Antibody Fv variants against a Nocardia HigA2-like protein

The target is a HigA2-like helix-turn-helix domain-containing protein from Nocardia.

Target sequence: MWEAITDSPEEAERLRVWADALDAVLARIDELELTPAQAAERLGVSRSRIYEMRAGKQGVYSLERLIGFGARLGLHTHLSMRKTA

Starting Fv: VH: EVQLLESGGGLVQPGGSLRLSCAASGFTEDFIRESWVRQAPGKGLEWVSSIRWVEGSTYYADSVKGRFTISRDNSKNTLYLQMNSLRAEDTAVYYCARYSVNEGSPNPFKLVWGQGTTVTVSS VL: QAVLTQPASLSASPGASASLTCTLRSGISVGNYVIYWYQQKPGSPPQYLLRYFSDSNKQQGSGVPSRFSGSKDASANAGILLISGLQSEDEADYYCMIRLGNDIVFGGGTKLTVL

Predicted starting complex, target first:
């Protein structure tokens, strides 16, 4: 449950992208079979931060931070924006 | 050691529903991911659904999206698969599988399969 | 296009070696994924054998004999399960598996016959 209810469409959009980035980072940790300790070392964070990421805690990591984590795990971030209908 | 026991299989008509359970015992690991994998008679293994234990994110194969729901009761250490709108092609042996992490072990990752429970969808 | 492709069958003599391949679809590089291997005998659930990412990141399943080993052939874009010193009890179906994002993908399986 990494999505939150918000009143503003701008914040809802930011949270959606943030949640997508978090899910991609976690999926890559799983793909690489990294233990919490190995993931923490690879990302330059504490082991407890890995547990917080898995819990989906909002406000702990910025989107920019998650993009950086992705790069350390070998992910290339591609962003596209599309008009709504 | 971790042991998994599936139950809840049976004979059901197309369009019917069934709920599978998978009880686990002997577990002390972190970061549990649990899955349902099925095998139709004479066919290979097909992933059905997974759940990540910590936050409860769920994932489904396209063939079952919207019809099946995976869930977990952590207090009972039990995994469930609610199967609705069953079709003949859902006929299979359903296995639960657990992927767990124990950093204190020389082999920190452990994969365990249950014995399977049979679902038959037939008129 | 299947994500993982395995030959349907393979035969080898007792005492010889068998090399089972698991080829990833074009656009999915074997170097980026842990390859899992499972053995299944008739009437039984699959059993985990081993997984392989690299020589420094691999795991033998509990109780799995050392004559089973994993590797990769990057030029073929394939994971490899090598079974040396084949014994009659090695006759089984063998499945490879990867995690692809949040999905789990199995190969179609290879039936190994020991003659």
């Amino acid at each position: 449950m990494w999505e939150a209810i918000t009143d503003s469409p701008e914040e809802a959009e930011r949270l959606r992208v943030w949640a997508d980035a978090l899910d991609a980072v976690l999926a890559r940790i799983d793909e690489l079979e990294l233990t919490p300790a190995q993931a923490a070392e690879r990302l330059g964070v504490s082991r407890s931060r890995i547990y917080e990421m898995r819990a989906g805690k909002q406000g702990v990591y910025s989107l920019e931070r998650l993009i950086g984590f992705g790069a350390r795990l070998g992910l290339h971030t591609h962003l596209s924006m599309r008009k709504t209908a | 050691e971790v042991q998994l026991l599936e139950s809840g299989g049976g004979l059901v008509q197309p369009g019917g529903s069934l709920r599978l359970s998978c009880a686990a015992s002997g577990f002390t690991e972190d970061f549990i991911r649990e899955s349902w994998v099925r095998q139709a008679p004479g066919k290979g293994l097909e992933w059905v659904s997974s759940i990540r234990w910590v936050e409860g994110s769920t994932y489904y194969a396209d063939s079952v999206k919207g019809r099946f729901t995976i869930s977990r009761d952590n207090s009972k250490n039990t995994l469930y698969l609610q199967m609705n709108s069953l079709r003949a092609e859902d006929t299979a042996v359903y296995y639960c599988a657990r992927y767990s992490v124990n950093e204190g072990s020389p082999n920190p990752f452990k994969l365990v399969w249950g014995q399977g429970t049979t679902v038959t969808v037939s008129s | 296009q299947a994500v993982l492709t395995q030959p349907a069958s393979l035969s080898a003599s007792p005492g010889a070696s068998a090399s089972l391949t698991c080829t990833l679809r074009s656009g999915i590089s074997v170097g980026n994924y842990v390859i899992y291997w499972y053995q299944q005998k008739p009437g039984s659930p699959p059993q985990y054998l081993l997984r392989y990412f690299s020589d420094s990141n691999k795991q033998q399943g509990s109780g799995v004999p050392s004559r089973f080993s994993g590797s990769k052939d990057a030029s073929a874009n394939a994971g490899i399960l090598l079974i040396s010193g084949l014994q009659s009890e090695d006759e089984a179906d063998y499945y490879c598996m990867i995690r692809l994002g949040n999905d789990i993908v199995f190969g179609g399986g290879t039936k190994l016959t020991v003659l």

All structures and outcomes here are model predictions rather than experimental measurements.

1. H:Y59E, in CDR-H2, is predicted to weaken binding greatly, so the starting Fv remains the template. (H: and L: mark the binder's heavy and light chains, target residues have no prefix, and each chain is numbered sequentially.) The tyrosine hydrogen-bonds to D23 on a target helix. Glutamate replaces that donor with a negative charge that probably repels D23, although the mutant cannot be placed reliably enough to check.

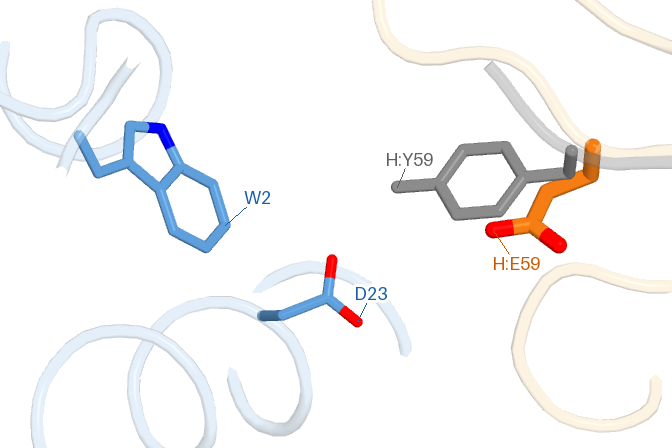
H:Y59E with target W2 and D23, showing the old side chain in gray, the new one in orange and target residues in blue. In every panel, a dashed line is a polar contact in that particular model; only those that persist from model to model count as bonds in the text.

2. Combining H:R33T, H:S57H and H:Y99D, one in each heavy-chain CDR, sends computed binding sharply down. In the template, H:R33 forms a salt bridge with D30, H:Y99 lies against E33 and hydrogen-bonds to it, and H:S57 has no consistent partner. The mutant's binding geometry is uncertain. Removing a positive charge and adding a negative one near these acids looks unfavorable, but no single mutation can be blamed.

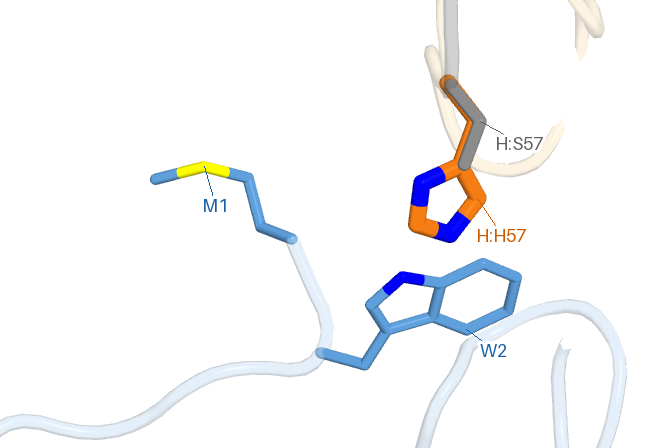
H:S57H with target W2 and M1, the mutant overlaid on the template's pose.

3. H:R33K in CDR-H1 gives a large predicted gain and becomes the template. Lysine keeps the salt bridge to D30, while those from H:R52 to D23 and from L:R99 to E33 disappear. Its smaller charged group may fit this spot more comfortably, but the contacts do not explain so large a gain.

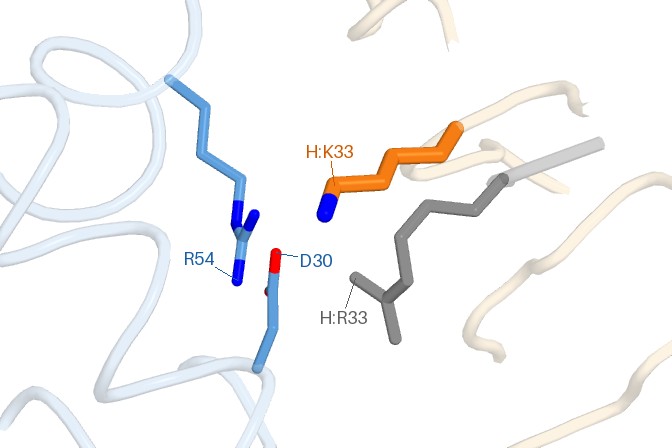
H:R33K shown with target D30 and R54.

4. With H:E55S in CDR-H2, predicted affinity increases, and the mutation is kept. The glutamate rests against A55 and G56, whereas serine only grazes them and R54. A close approach between the positive charges of H:R52 and target R54 also goes away. Relief of that repulsion may outweigh the reduced packing.

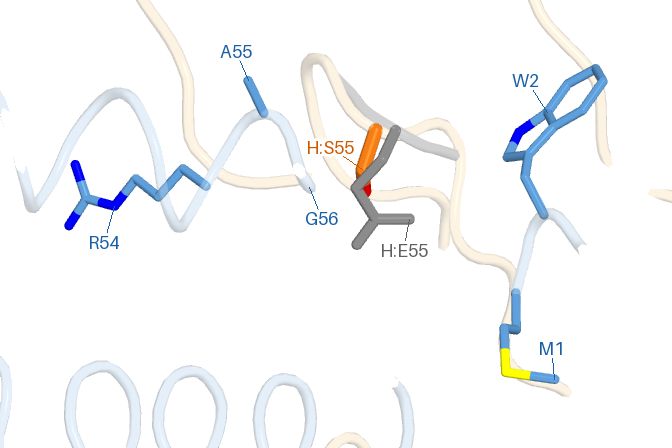
H:E55S with target M1, W2, R54, A55 and G56.

5. The CDR-L1 mutant L:V34K ranks far worse than the template. Valine sits against L32, while lysine lies along E33 and forms a salt bridge with it. Meanwhile, L:F53 loses its packing with L32, L:Y36 its packing with E33, and L:N32 its backbone hydrogen bond to R28. The new charge pair apparently cannot pay for disturbing the light chain's fit.

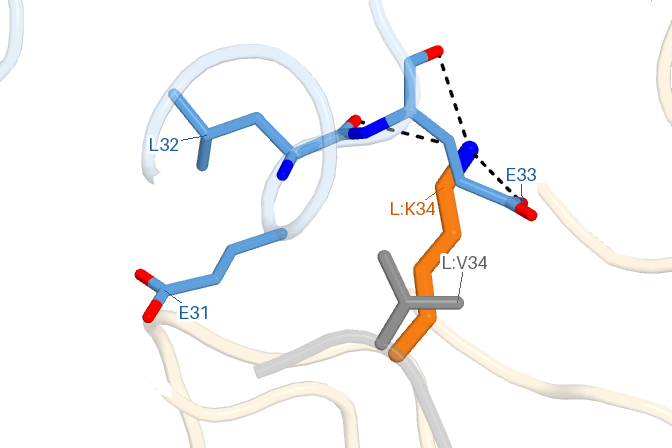
L:V34K beside target E31, L32 and E33.

6. H:F31V, in CDR-H1, is predicted to strengthen binding and joins the template. The phenylalanine touches P36, Y51 and R54 in the starting Fv, but by this stage it has no persistent target contact, and neither does valine. The effect is therefore probably indirect: H:D30 recovers its hydrogen bond to Y51 and H:V54 settles against A55, although L:V34 loses contact with L32.

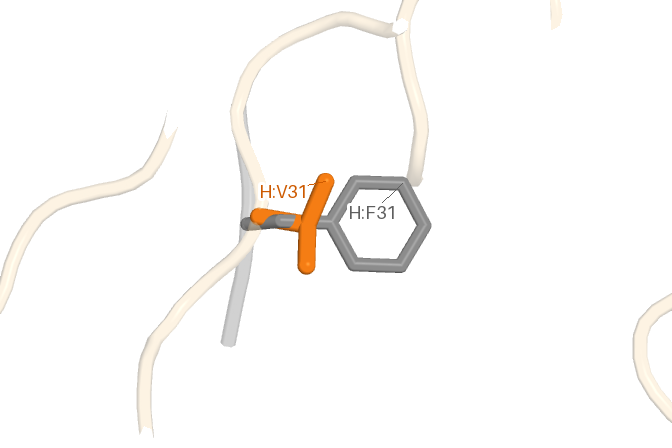
H:F31V, with no target residue near enough to draw.

7. Predicted affinity decreases with L:N102H in CDR-L3, so asparagine stays. The asparagine hydrogen-bonds to D23. Histidine bonds to that residue's backbone and rests against D23 and A27, while H:Y59 stops packing against D23. The larger ring may crowd a site that the two chains share.

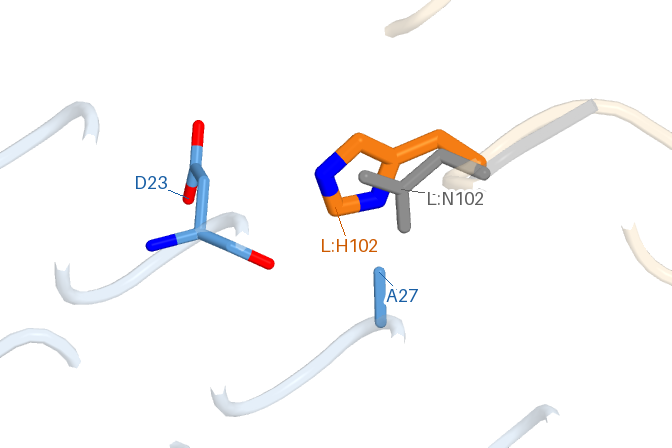
L:N102H beside target D23 and A27.

8. H:S55D in CDR-H2, H:E103T in CDR-H3 and L:N32E in CDR-L1 together produce a large predicted loss. No dependable complex emerges, leaving only the old contacts to reason from. H:S55 brushes R54, and L:N32 bonds to R28 through its backbone. H:E103 lies against T35 and P36, hydrogen-bonds to T35 and the A37 backbone, and pairs with R47. A short, neutral threonine is unlikely to reproduce that network, but its effect cannot be separated from those of the added acids.

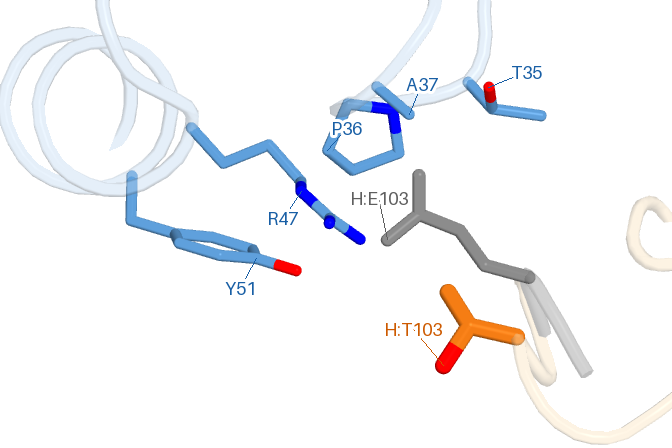
H:E103T with target T35, P36, A37, R47 and Y51.

9. Computed binding goes down steeply with H:F109Y in CDR-H3. Both rings cover the target loop at E33, L34 and T35, and tyrosine adds a hydrogen bond to the L34 backbone. Elsewhere, packing is lost between H:V101 and P36 and between H:Y59 and D23, along with the L:N102 hydrogen bond to D23. Making room for the hydroxyl may shift the Fv enough to loosen other parts of the interface.

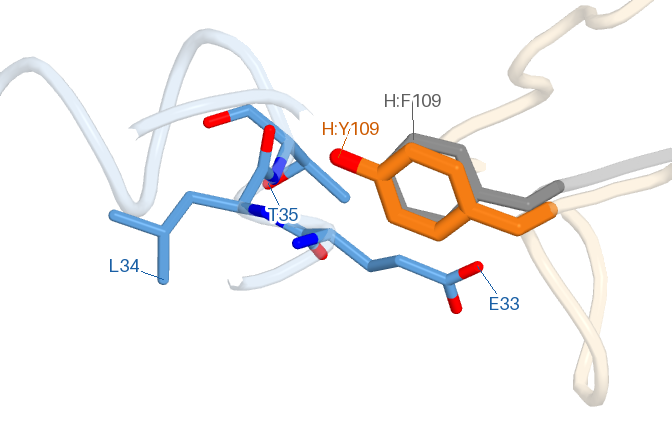
H:F109Y against target E33, L34 and T35.

10. The mutant carrying H:V54L and H:S57N in CDR-H2 and H:Y99R in CDR-H3 ranks better and becomes the template. Leucine extends the valine's A55 contact to R54, and H:57 trades a glancing contact with M1 and W2 for one with D23. Where tyrosine hydrogen-bonds to E33, arginine forms salt bridges with D30 and E33, lies against D30 and bonds to its backbone. H:D30 also gains packing with Y51 and a salt bridge to R54, and the H:V31 backbone bonds to R54. A cation between these target acids makes chemical sense, but the credit belongs to the set.

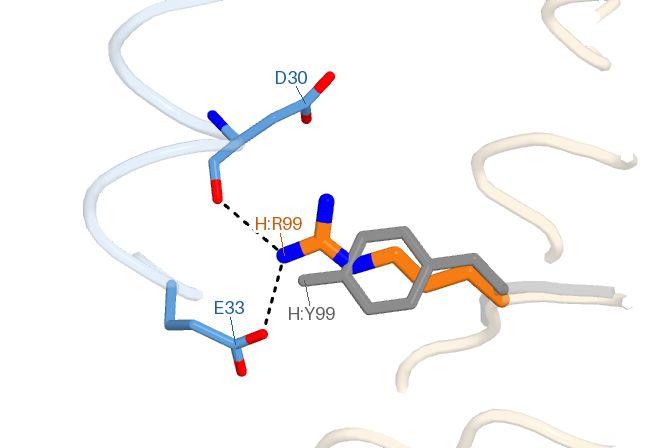
H:Y99R with target D30 and E33.

11. L:Y33L in CDR-L1 leaves predicted affinity about the same, and the template keeps tyrosine. Either side chain rests against E31, which suggests that this contact needs neither the aromatic ring nor its hydroxyl.

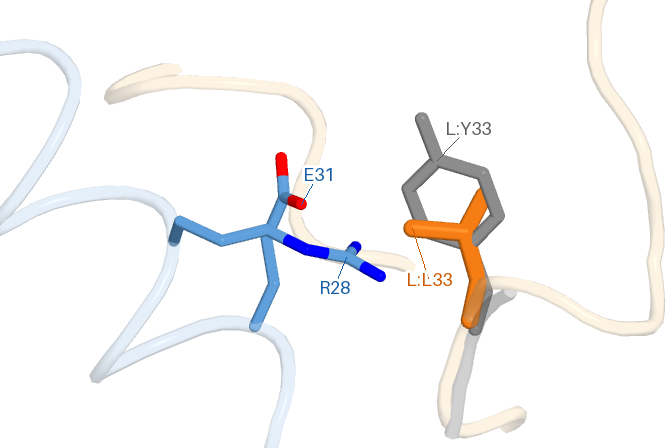
L:Y33L near target R28 and E31.

12. L:R99Y, in CDR-L3, ranks about level with the template and is not carried forward. Arginine lies against D30 and E31, and tyrosine keeps only the E31 contact. The H:R99 salt bridge to D30 and the L:V34 packing with E33 also drop out. Those losses may be tolerable because both acids have other partners.

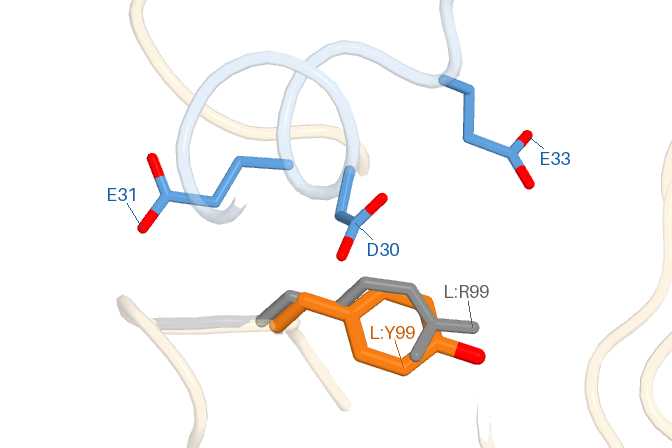
L:R99Y with target D30, E31 and E33.

13. A large predicted loss follows H:V101G in CDR-H3. Valine fits against T35 and P36, while glycine hardly reaches P36. The H:V31 backbone bond to R54 and the H:S55 contact with A55 go too. Removing the side chain probably leaves a gap over the target's surface and may make the CDR more flexible.

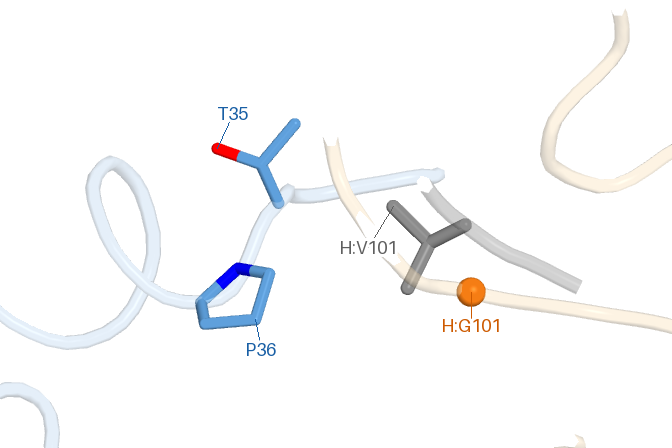
H:V101G beside target T35 and P36.

14. Computed binding is essentially unchanged by H:L54D in CDR-H2, so leucine stays. Leucine touches R54 and A55, whereas aspartate touches R54 and adds a salt bridge to it. H:S55 loses its packing with A55, and H:R99 no longer lies against D30 or bonds to its backbone. The new attraction and the lost contacts seem roughly to cancel.

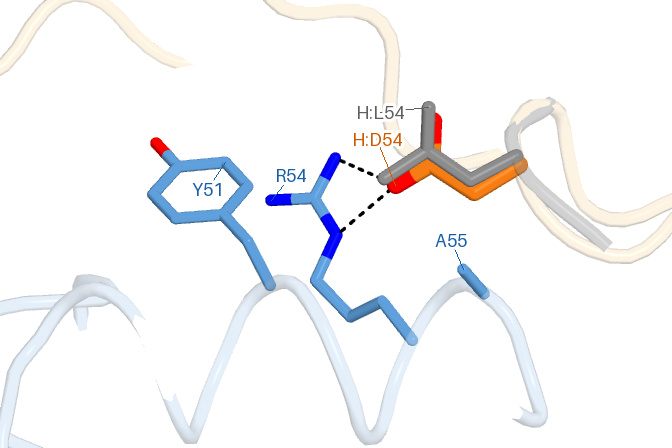
H:L54D with target Y51, R54 and A55.

15. L:N57W in CDR-L2 brings no clear predicted gain or loss and is not kept. Asparagine only skims L32, while tryptophan hydrogen-bonds to the L32 backbone and spreads over L34 and Q38. The contacts do not explain why the larger footprint brings no benefit.

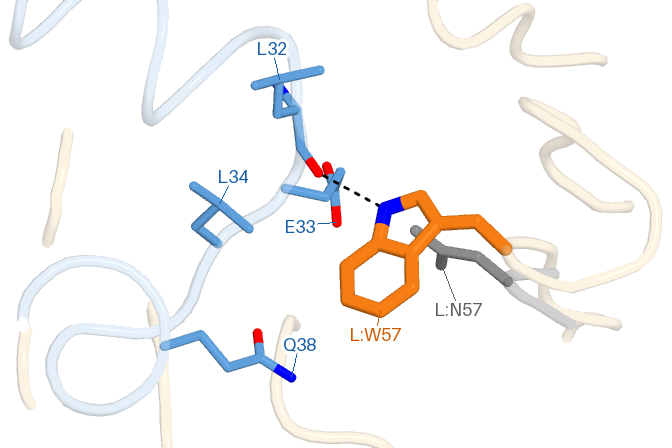
L:N57W with target L32, E33, L34 and Q38.

16. H:R52W, in CDR-H2, is predicted to weaken binding, and arginine is retained. Arginine touches L26 and forms a salt bridge with D30, whereas tryptophan simply rests against D30. L:R99 picks up a salt bridge to D30, but H:R99 loses its bond to the D30 backbone, H:S55 its packing with A55, and H:Y59 its packing with D23. A flexible cation seems to suit this site better than a bulky neutral ring.

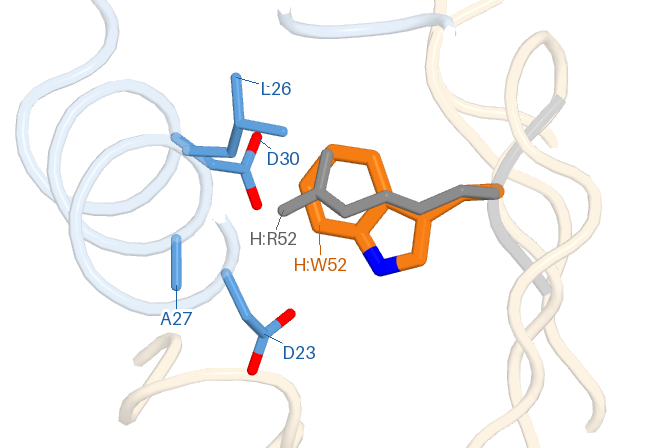
H:R52W with target D23, L26, A27 and D30.

The best design overall is mutant 10, which carries H:F31V, H:R33K, H:V54L, H:E55S, H:S57N and H:Y99R with an unchanged light chain. It ranks far better than the starting Fv, and its interface is predicted with confidence.

Final Fv: VH: EVQLLESGGGLVQPGGSLRLSCAASGFTEDVIKESWVRQAPGKGLEWVSSIRWLSGNTYYADSVKGRFTISRDNSKNTLYLQMNSLRAEDTAVYYCARRSVNEGSPNPFKLVWGQGTTVTVSS VL: QAVLTQPASLSASPGASASLTCTLRSGISVGNYVIYWYQQKPGSPPQYLLRYFSDSNKQQGSGVPSRFSGSKDASANAGILLISGLQSEDEADYYCMIRLGNDIVFGGGTKLTVL

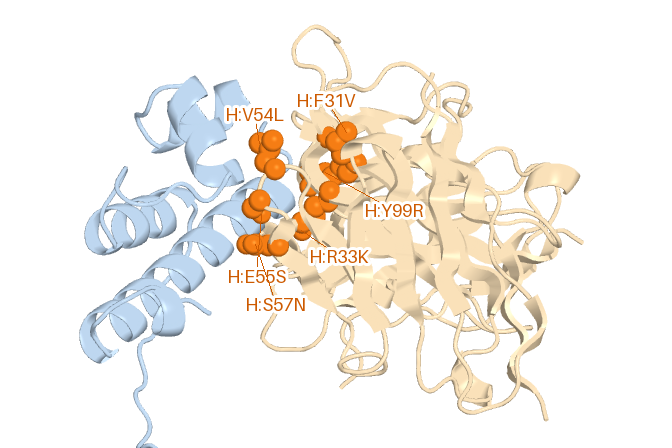
The final complex, with the target in pale blue, the binder in pale orange and side chains that differ from the start as orange spheres.

The predictions favor a binder that meets target D30 and E33 with well-placed positive charges. H:K33 and H:R52 pair with D30, L:R51 pairs with E33, and H:R99 reaches both. Lysine ranks far above arginine at H:33, and arginine above tryptophan at H:52, while support for H:R99 comes only from a combined mutant. Placement matters as well as charge: at L:34, a small hydrophobic valine is strongly favored over lysine, even though lysine pairs with E33.

Along the target stretch from E33 to P36, the predictions favor close nonpolar packing from H:F109 and H:V101, with H:E103 supplying polar contacts to T35, A37 and R47. At D23, they favor the neutral hydrogen-bond donors H:Y59 and L:N102. Smaller side chains rank better at H:31 (valine) and H:55 (serine), while L:33, L:57, L:99 and H:54 tolerate the single replacements tried.

The changes to avoid, on these predictions, are an acid facing D23, histidine at L:102, a bulky ring at H:52, an added hydroxyl at H:109 and loss of the side chain at H:101. A new hydrogen bond or salt bridge is best judged together with the contacts it costs elsewhere.